User: The target is an HTH arsR-type domain-containing protein: MKTPTMPMASELNLTTVCNALGDPVRMKIAHCLASSGEKNCSAFEVDHISKSTLSHHIKILREAGLIRPRIEGKQHFYSLRKEDLNSRFPGLVELILNTTEEYVH

The starting nanobody, numbered sequentially along its chain, is: QVQLVESGGGLVQAGGSLRLSCAASGFTGSITAYYWYRQAPGKEREWVAAIIVKGGIIRYADSVKGRFTISRDNAKNTVYLQMNSLKPEDTAVYYCNVVAASSEYDGGDYWGQGTQVTVSA

Folding the sequences together gives this model.
Amino acid sequence: MKTPTMPMASELNLTTVCNALGDPVRMKIAHCLASSGEKNCSAFEVDHISKSTLSHHIKILREAGLIRPRIEGKQHFYSLRKEDLNSRFPGLVELILNTTEEYVH
Amino acid sequence: QVQLVESGGGLVQAGGSLRLSCAASGFTGSITAYYWYRQAPGKEREWVAAIIVKGGIIRYADSVKGRFTISRDNAKNTVYLQMNSLKPEDTAVYYCNVVAASSEYDGGDYWGQGTQVTVSA
Repeated sequence: MKTPTMPMASELNLTTVCNALGDPVRMKIAHCLASSGEKNCSAFEVDHISKSTLSHHIKILREAGLIRPRIEGKQHFYSLRKEDLNSRFPGLVELILNTTEEYVH
Repeated sequence: QVQLVESGGGLVQAGGSLRLSCAASGFTGSITAYYWYRQAPGKEREWVAAIIVKGGIIRYADSVKGRFTISRDNAKNTVYLQMNSLKPEDTAVYYCNVVAASSEYDGGDYWGQGTQVTVSA
């Protein structure tokens, strides 16, 4: 089974990560994953966006190195790469955790 | 084989205290963070507290700030959650989440089976 493309921990770039989080939908996804842990794609409750739009956001987050997939049969689960984010950018995961609707529009 | 053993849950009256423990073993990489989460019946799992090893960062969810204290014993790879001034709304299954350095594959994010905390009025 082929692992989906994502950067190595040493390749994480803060500007790229911040750019990926610079979208209300992607920040909501990141917060949801930080707050709940791993989730199936179908469990994201982002109303009013298509599956193709959601896949686009997931791809951006994955390629920036914020999330990782886990494939179980035909299901794709995602989680934050907390080990790499905590190591490279201490404070970032808890900033995501403490994000409120006031700061994300 | 990675193992997380949670303990310290139980039944306590409102205003009381409990101390949760989570002992981690079998890791091949360095532990980089410890988290506590909880899940009340019918609700989604929610984050409670974190220690990020690099930088010595400790953080709490607003709902528990000032009442709960997260700590660790580095020599024992154990994380604790001291829960004071407990309220009925703190009733939940509490999960430890231990994060360790990974290789080029997945494998650094581990969860315990949970320990029940019940706070009676």

Model: All structures and outcomes here are computed predictions, not measurements.

User: Binder Y35 rests against target K82 and hydrogen-bonds to N86, while binder I57 lies on target P90. Is Y35->M with I57->P an upgrade?

Model: No, it is a large predicted downgrade, with no reliable binding pose. Methionine lacks tyrosine's ring and hydroxyl, and proline may distort CDR2, so either substitution could be responsible.

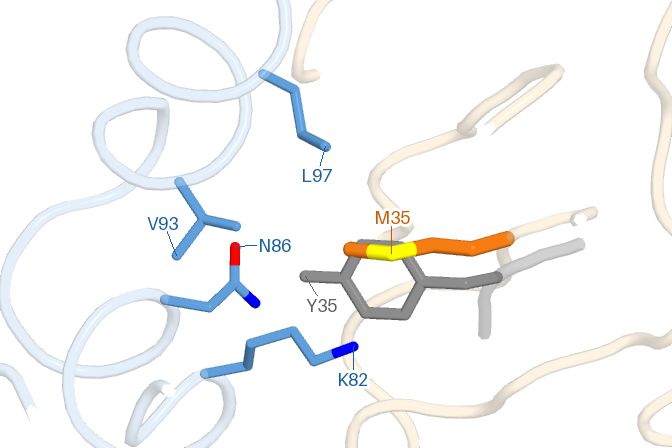
Y35->M near target K82, N86, V93 and L97, with the old side chain gray, the new one orange and target residues blue. These views use one predicted model apiece and draw its polar contacts as dashes; only those that persist from model to model count as bonds in the text.

User: In the binder's CDR3, E104 and Y105 make no lasting target contact. Would E104->D with Y105->T disrupt binding?

Model: No, predicted binding improves, and this candidate becomes the parent. T105 only grazes target R68, but binder D109 gains a salt bridge to target K82. The smaller side chains may help indirectly, by letting the loop settle differently.

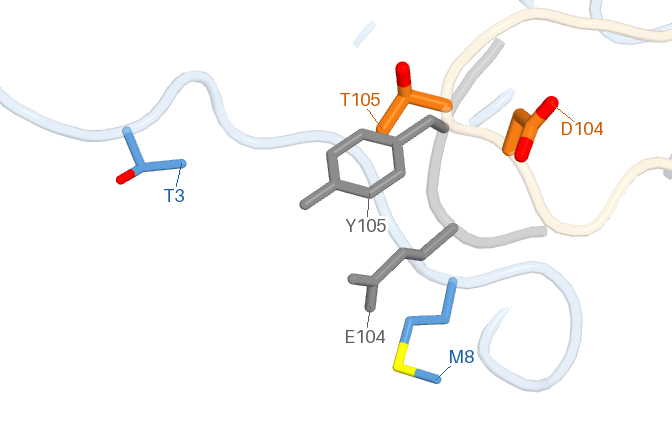
E104->D and Y105->T, with target T3 and M8.

User: Binder T32 brushes target E83, N86 and S87. Binder Y35 contacts target K82, N86 and now E94, while I57 and R59 rest on target P90 and E94, respectively. What do T32->K, Y35->H, I57->T and R59->W do to binding?

Model: Predicted binding becomes much weaker, and no dependable pose emerges. Histidine may not reach tyrosine's hydrogen-bond partners, but four simultaneous changes obscure the cause.

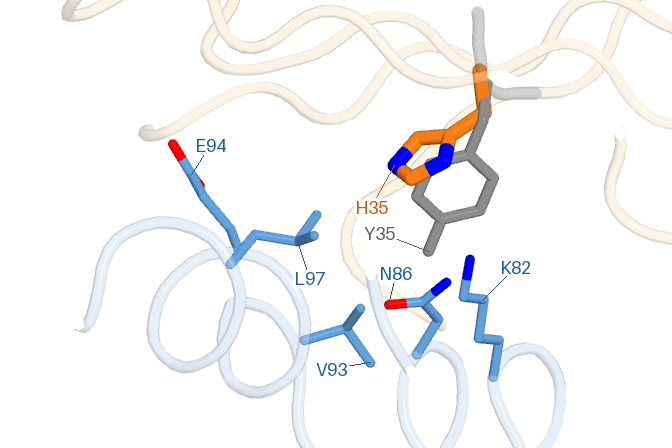
Y35->H among target K82, N86 and E94.

User: Binder Y35 hydrogen-bonds to target N86 and E94. Binder K54 bonds to the backbone of target S87 and leans on P90. How does Y35->G with K54->I compare with the parent?

Model: It is predicted to bind far more weakly, with no clear placement. Glycine removes the side chain entirely, and isoleucine lacks lysine's amino group, so both plausibly cost hydrogen bonds.

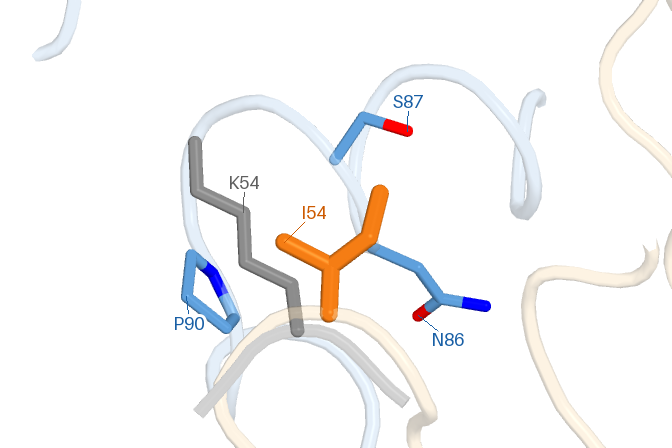
K54->I overlaid on the parent's pose, near target N86, S87 and P90.

User: Binder R59 lies against target E94, and G107 skims target R68 and E83. Does R59->G with G107->A strengthen or weaken the complex?

Model: It greatly weakens the modelled complex, leaving the pose uncertain. Losing a long, positive side chain beside an acidic residue could explain this, as could restricting a flexible glycine in CDR3.

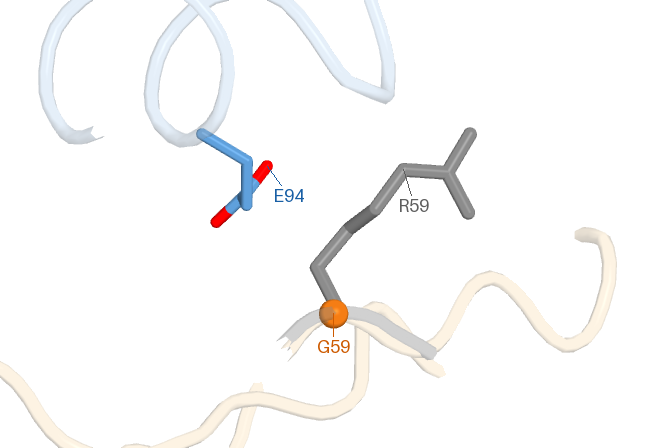
R59->G overlaid on the parent's pose, beside target E94.

User: Binder Y35 and I52 both touch target N86 and E94, I52 and I57 meet target P90, and G107 grazes target R68 and E83. Is combining Y35->Q, I52->S, I57->M and G107->E an upgrade?

Model: No, a steep downgrade is predicted, without a trustworthy pose. Glutamine and serine offer less nonpolar surface than the residues they replace, which may loosen the packing, though no substitution is tested alone.

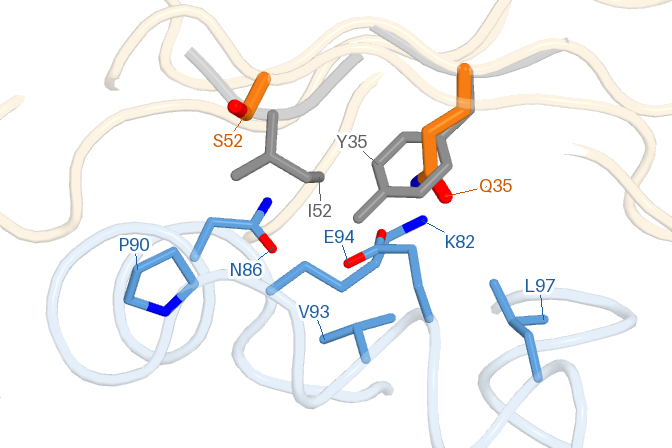
Y35->Q and I52->S overlaid on the parent's pose, near target K82, N86, P90 and E94.

User: Binder N97 hydrogen-bonds to target K82, while binder T32, A101 and G107 all lightly touch target E83. Would T32->Y, N97->W, A101->R and G107->D disrupt binding?

Model: Yes, predicted binding is severely disrupted, and the new contacts cannot be assigned. Every replacement is larger, so crowding is plausible. Tryptophan's side chain also cannot accept lysine's hydrogen bond as asparagine does.

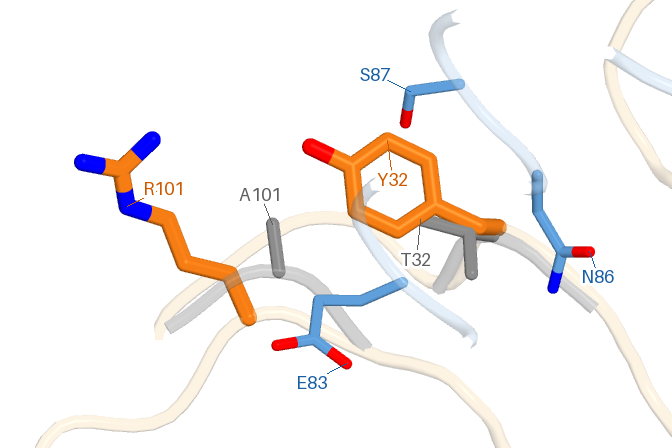
T32->Y and A101->R overlaid on the parent's pose, near target E83, N86 and S87.

User: Binder T32 just reaches target E83, N86 and S87, and I57 sits on target P90. What consequence does T32->H with I57->Y have?

Model: Binding is expected to become far weaker, with no settled pose. Both positions trade a beta-branched side chain for an aromatic ring, which may be too bulky at either site.

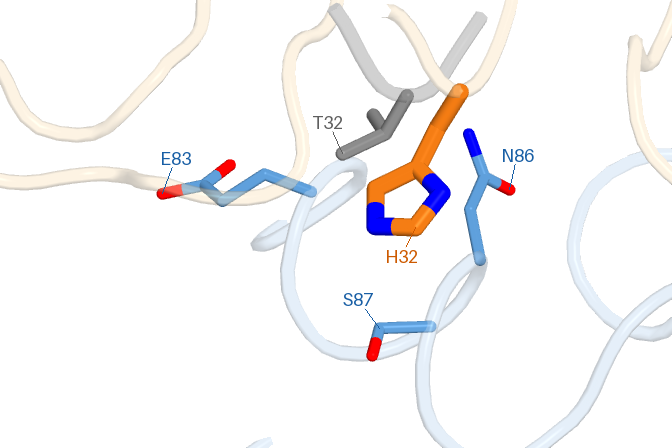
T32->H beside target E83, N86 and S87.

User: Binder Y35 engages target K82, N86 and E94, I57 meets target P90, and A101 and G108 brush target E83. Describe how Y35->N, I57->M, A101->T and G108->K together compare with the parent.

Model: This candidate binds much more weakly in the prediction and cannot be placed reliably. Asparagine is probably too short to stand in for tyrosine. Each candidate so far that replaces Y35 fares badly, although always with other substitutions present.

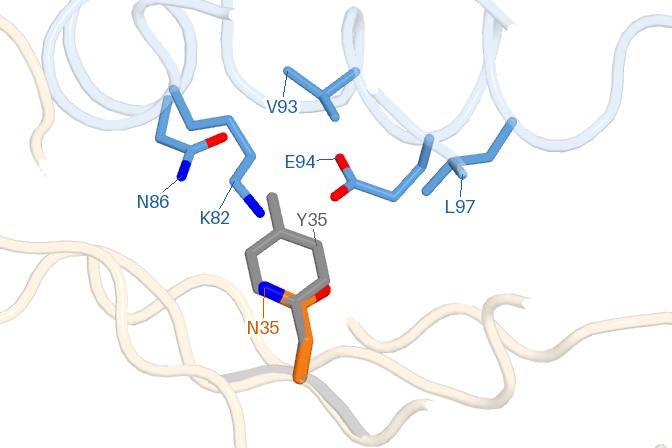
Y35->N overlaid on the parent's pose, among target K82, N86 and E94.

User: Binder V99 nestles against target K82 and E83, and D109 forms a salt bridge with that same lysine. Does V99->W with D109->Q strengthen or weaken the complex?

Model: It sharply weakens the predicted complex, and no convincing arrangement remains. Neutral glutamine cannot keep the salt bridge, and tryptophan may overfill valine's space.

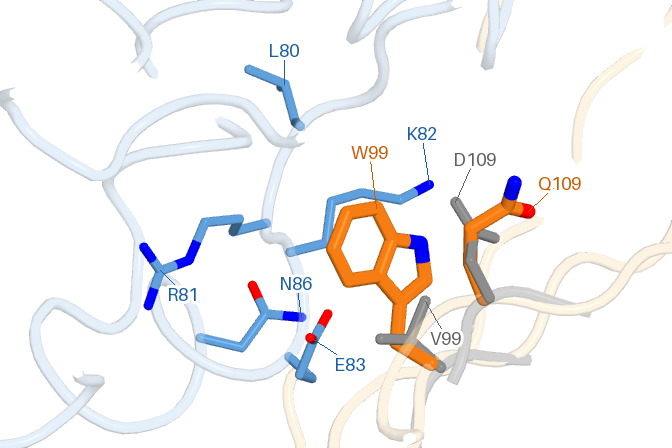
V99->W and D109->Q overlaid on the parent's pose, near target K82 and E83.

User: Binder T105 grazes target R68, and D109 pairs with target K82. Is T105->P with D109->E an upgrade?

Model: Yes, it is a predicted upgrade and becomes the parent. E109 keeps the salt bridge and also lies against target K82, P105 brushes target M6 and R68, and the backbone of binder R45 regains a hydrogen bond to target S36. Glutamate's extra reach may suit the lysine, while proline may steady the loop.

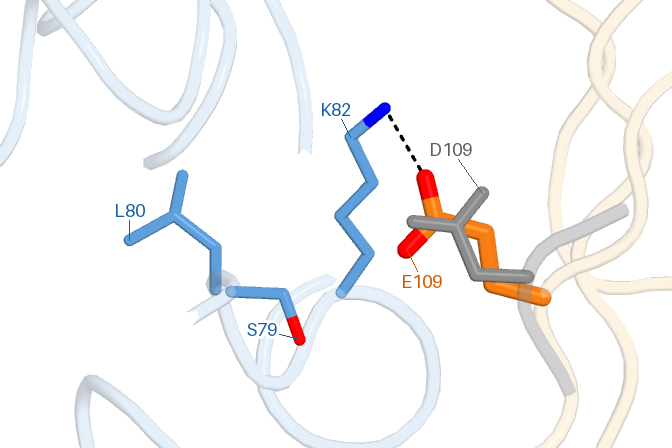
D109->E near target S79, L80 and K82.

User: Binder A33 makes slight contact with target N86, as D106 does with target R68 and R70. Would A33->S with D106->G disrupt binding?

Model: Yes, predicted binding weakens. S33 hydrogen-bonds to target N86 and the framework gains some packing, but G106 has no lasting contact and binder I52 slips off target P90. These losses may outweigh the gains.

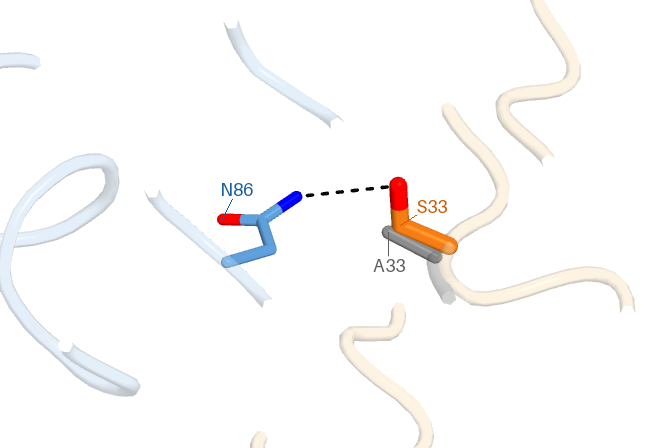
A33->S beside target N86.

User: Binder A101 has no stable contact in this parent, and D106 skims target R68 and R70. What does A101->P with D106->G do to binding?

Model: Computed binding becomes weaker. P101 finds no partner, G106 only brushes target R68, and binder I52 again loses target P90. Removing a negative charge near two arginines may hurt when nothing compensates.

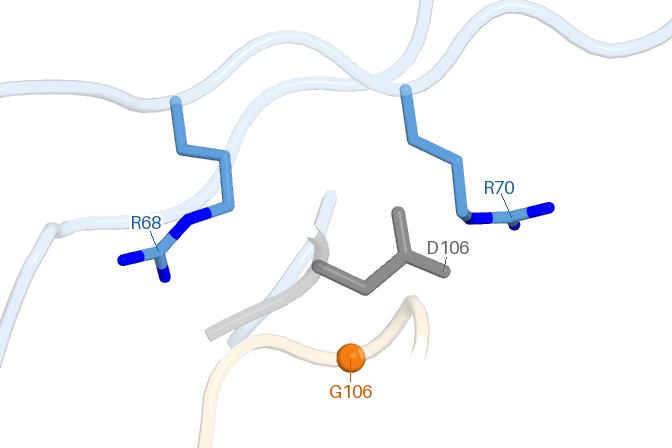
D106->G near target R68 and R70.

User: Binder K54 hydrogen-bonds to the backbone of target S87, and N97 to target K82. How does K54->R with N97->L bind compared with the parent?

Model: Far more weakly, the prediction says, with no credible pose. Leucine's side chain cannot hydrogen-bond to the lysine, and arginine keeps the charge at position 54 but changes its shape. Either could matter.

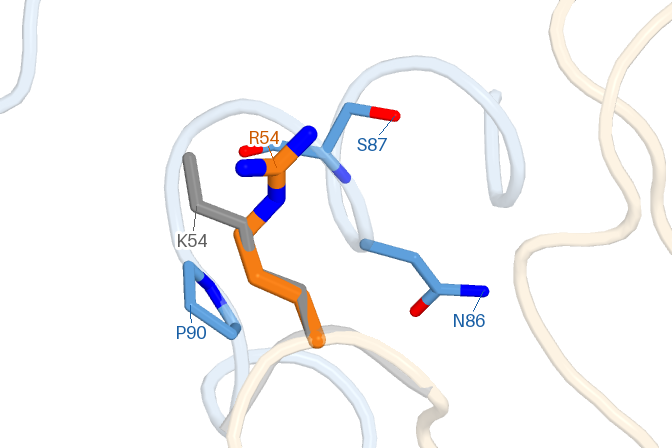
K54->R overlaid on the parent's pose, near target N86, S87 and P90.

User: Binder I57 rests on target P90, and D106 lightly touches target R68 and R70. Does I57->P with D106->S strengthen or weaken the complex?

Model: It weakens the modelled complex. S106 still grazes target R68, but P57 loses contact. Binder I52 also leaves target N86 and P90, and binder K54 loses its bond to target S87, suggesting that proline unsettles CDR2 more broadly.

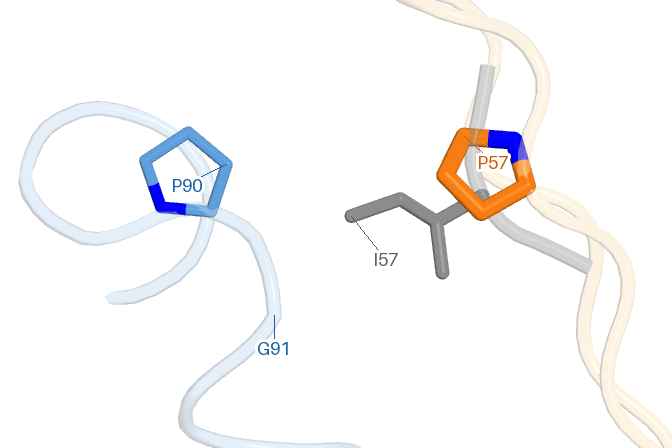
I57->P beside target P90 and G91.

User: Binder A33 brushes target N86, V99 lies against target K82 and E83, A101 has no regular partner, and D106 skims target R68 and R70. Is combining A33->S, V99->L, A101->P and D106->G an upgrade?

Model: Yes, it is a predicted upgrade, and all four enter the parent. S33 hydrogen-bonds to target N86, L99 keeps valine's partners, P101 grazes target E83, and the G106 backbone bonds to target R68 and D84. Binder T32 gains a hydrogen bond to target E83, D104 a salt bridge to target R68, and P105 packing against target M8, though binder Y35, I52 and K54 lose some packing.

Leucine's extra bulk and glycine's flexibility may together reseat CDR3. Only V99->L is absent from the earlier losing pairs, but it is never tested alone, so the credit belongs to the combination.

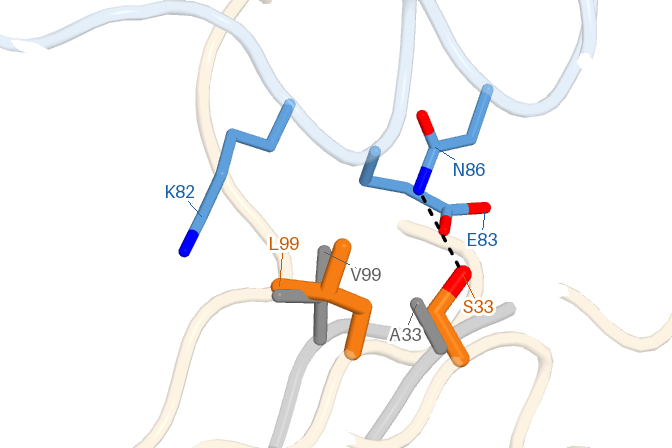
V99->L and A33->S near target K82, E83 and N86.

User: The backbone of binder G106 bonds to target R68 and D84, and G107 brushes target R68 and E83. Would G106->E with G107->Y disrupt binding?

Model: Yes, binding is predicted to suffer. E106 merely grazes target R68, and Y107 finds no steady partner. Binder D104 loses its salt bridge, and P105 leaves target M8. The loop probably needs glycine's small size or flexibility at one or both positions.

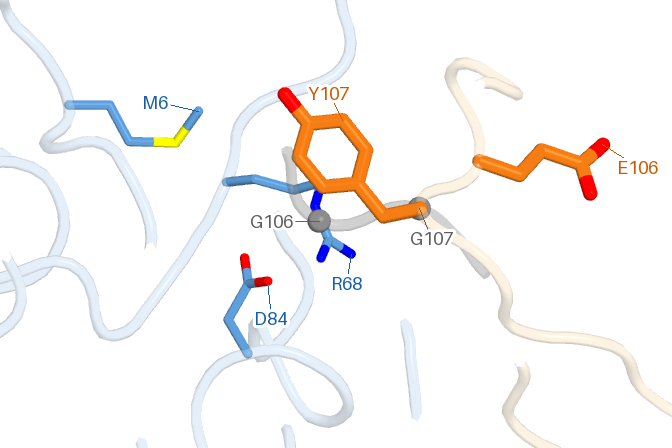
G106->E and G107->Y near target M6, R68 and D84, with the parent overlaid on the new pose.

User: Binder A50 sits against target E94, while P105 rests on target M6 and M8 and bonds through its backbone to target R68. What consequence does A50->L with P105->N have?

Model: Predicted binding becomes much weaker. L50 only skims target E94 and L97, and N105 holds no contact. Despite some added packing elsewhere, binder T32, Y35 and R45 lose hydrogen bonds to target E83, E94 and S36, respectively. Leucine may shift the interface, and polar asparagine probably suits the methionines less well than proline's ring.

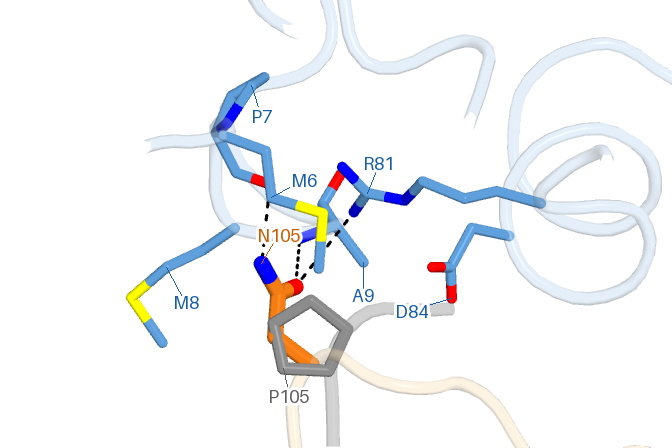
P105->N near target M6, P7 and M8.

User: Which design is best overall, and what does this target want from a binder?

Model: The best carries A33->S, V99->L, A101->P, E104->D, Y105->P, D106->G and D109->E, and is predicted to bind far better than the start: QVQLVESGGGLVQAGGSLRLSCAASGFTGSITSYYWYRQAPGKEREWVAAIIVKGGIIRYADSVKGRFTISRDNAKNTVYLQMNSLKPEDTAVYYCNVLAPSSDPGGGEYWGQGTQVTVSA

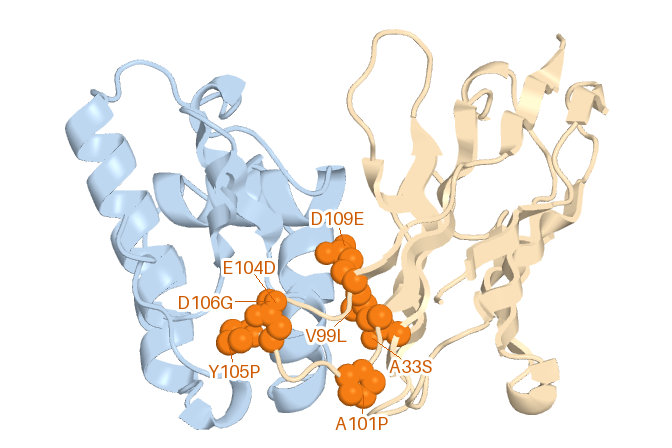
The final complex, with the target pale blue, the binder pale orange and side chains that differ from the start as orange spheres.

The predictions favor polar partners for the target's K82 to E94 stretch. Binder Y37, N97 and an acidic E109 surround target K82, with L99 supplying aliphatic packing. Hydroxyl-bearing binder T32, S33 and Y35 serve target E83, N86 and E94. In CDR2, they favor keeping a small A50, nonpolar I52 and I57, and long, positive K54 and R59.

In CDR3, they favor an acidic D104 for target R68, P105 against target M6 and M8, and G106 when accompanied by S33, L99 and P101. Binder framework residues Y37, E44, R45 and W47 hold the target's A34 to K39 region, though no candidate varies them.

The predictions disfavor combinations that replace binder Y35 or I57, strip polar partners from target K82, or put bulky side chains at binder positions 32, 50 and 107.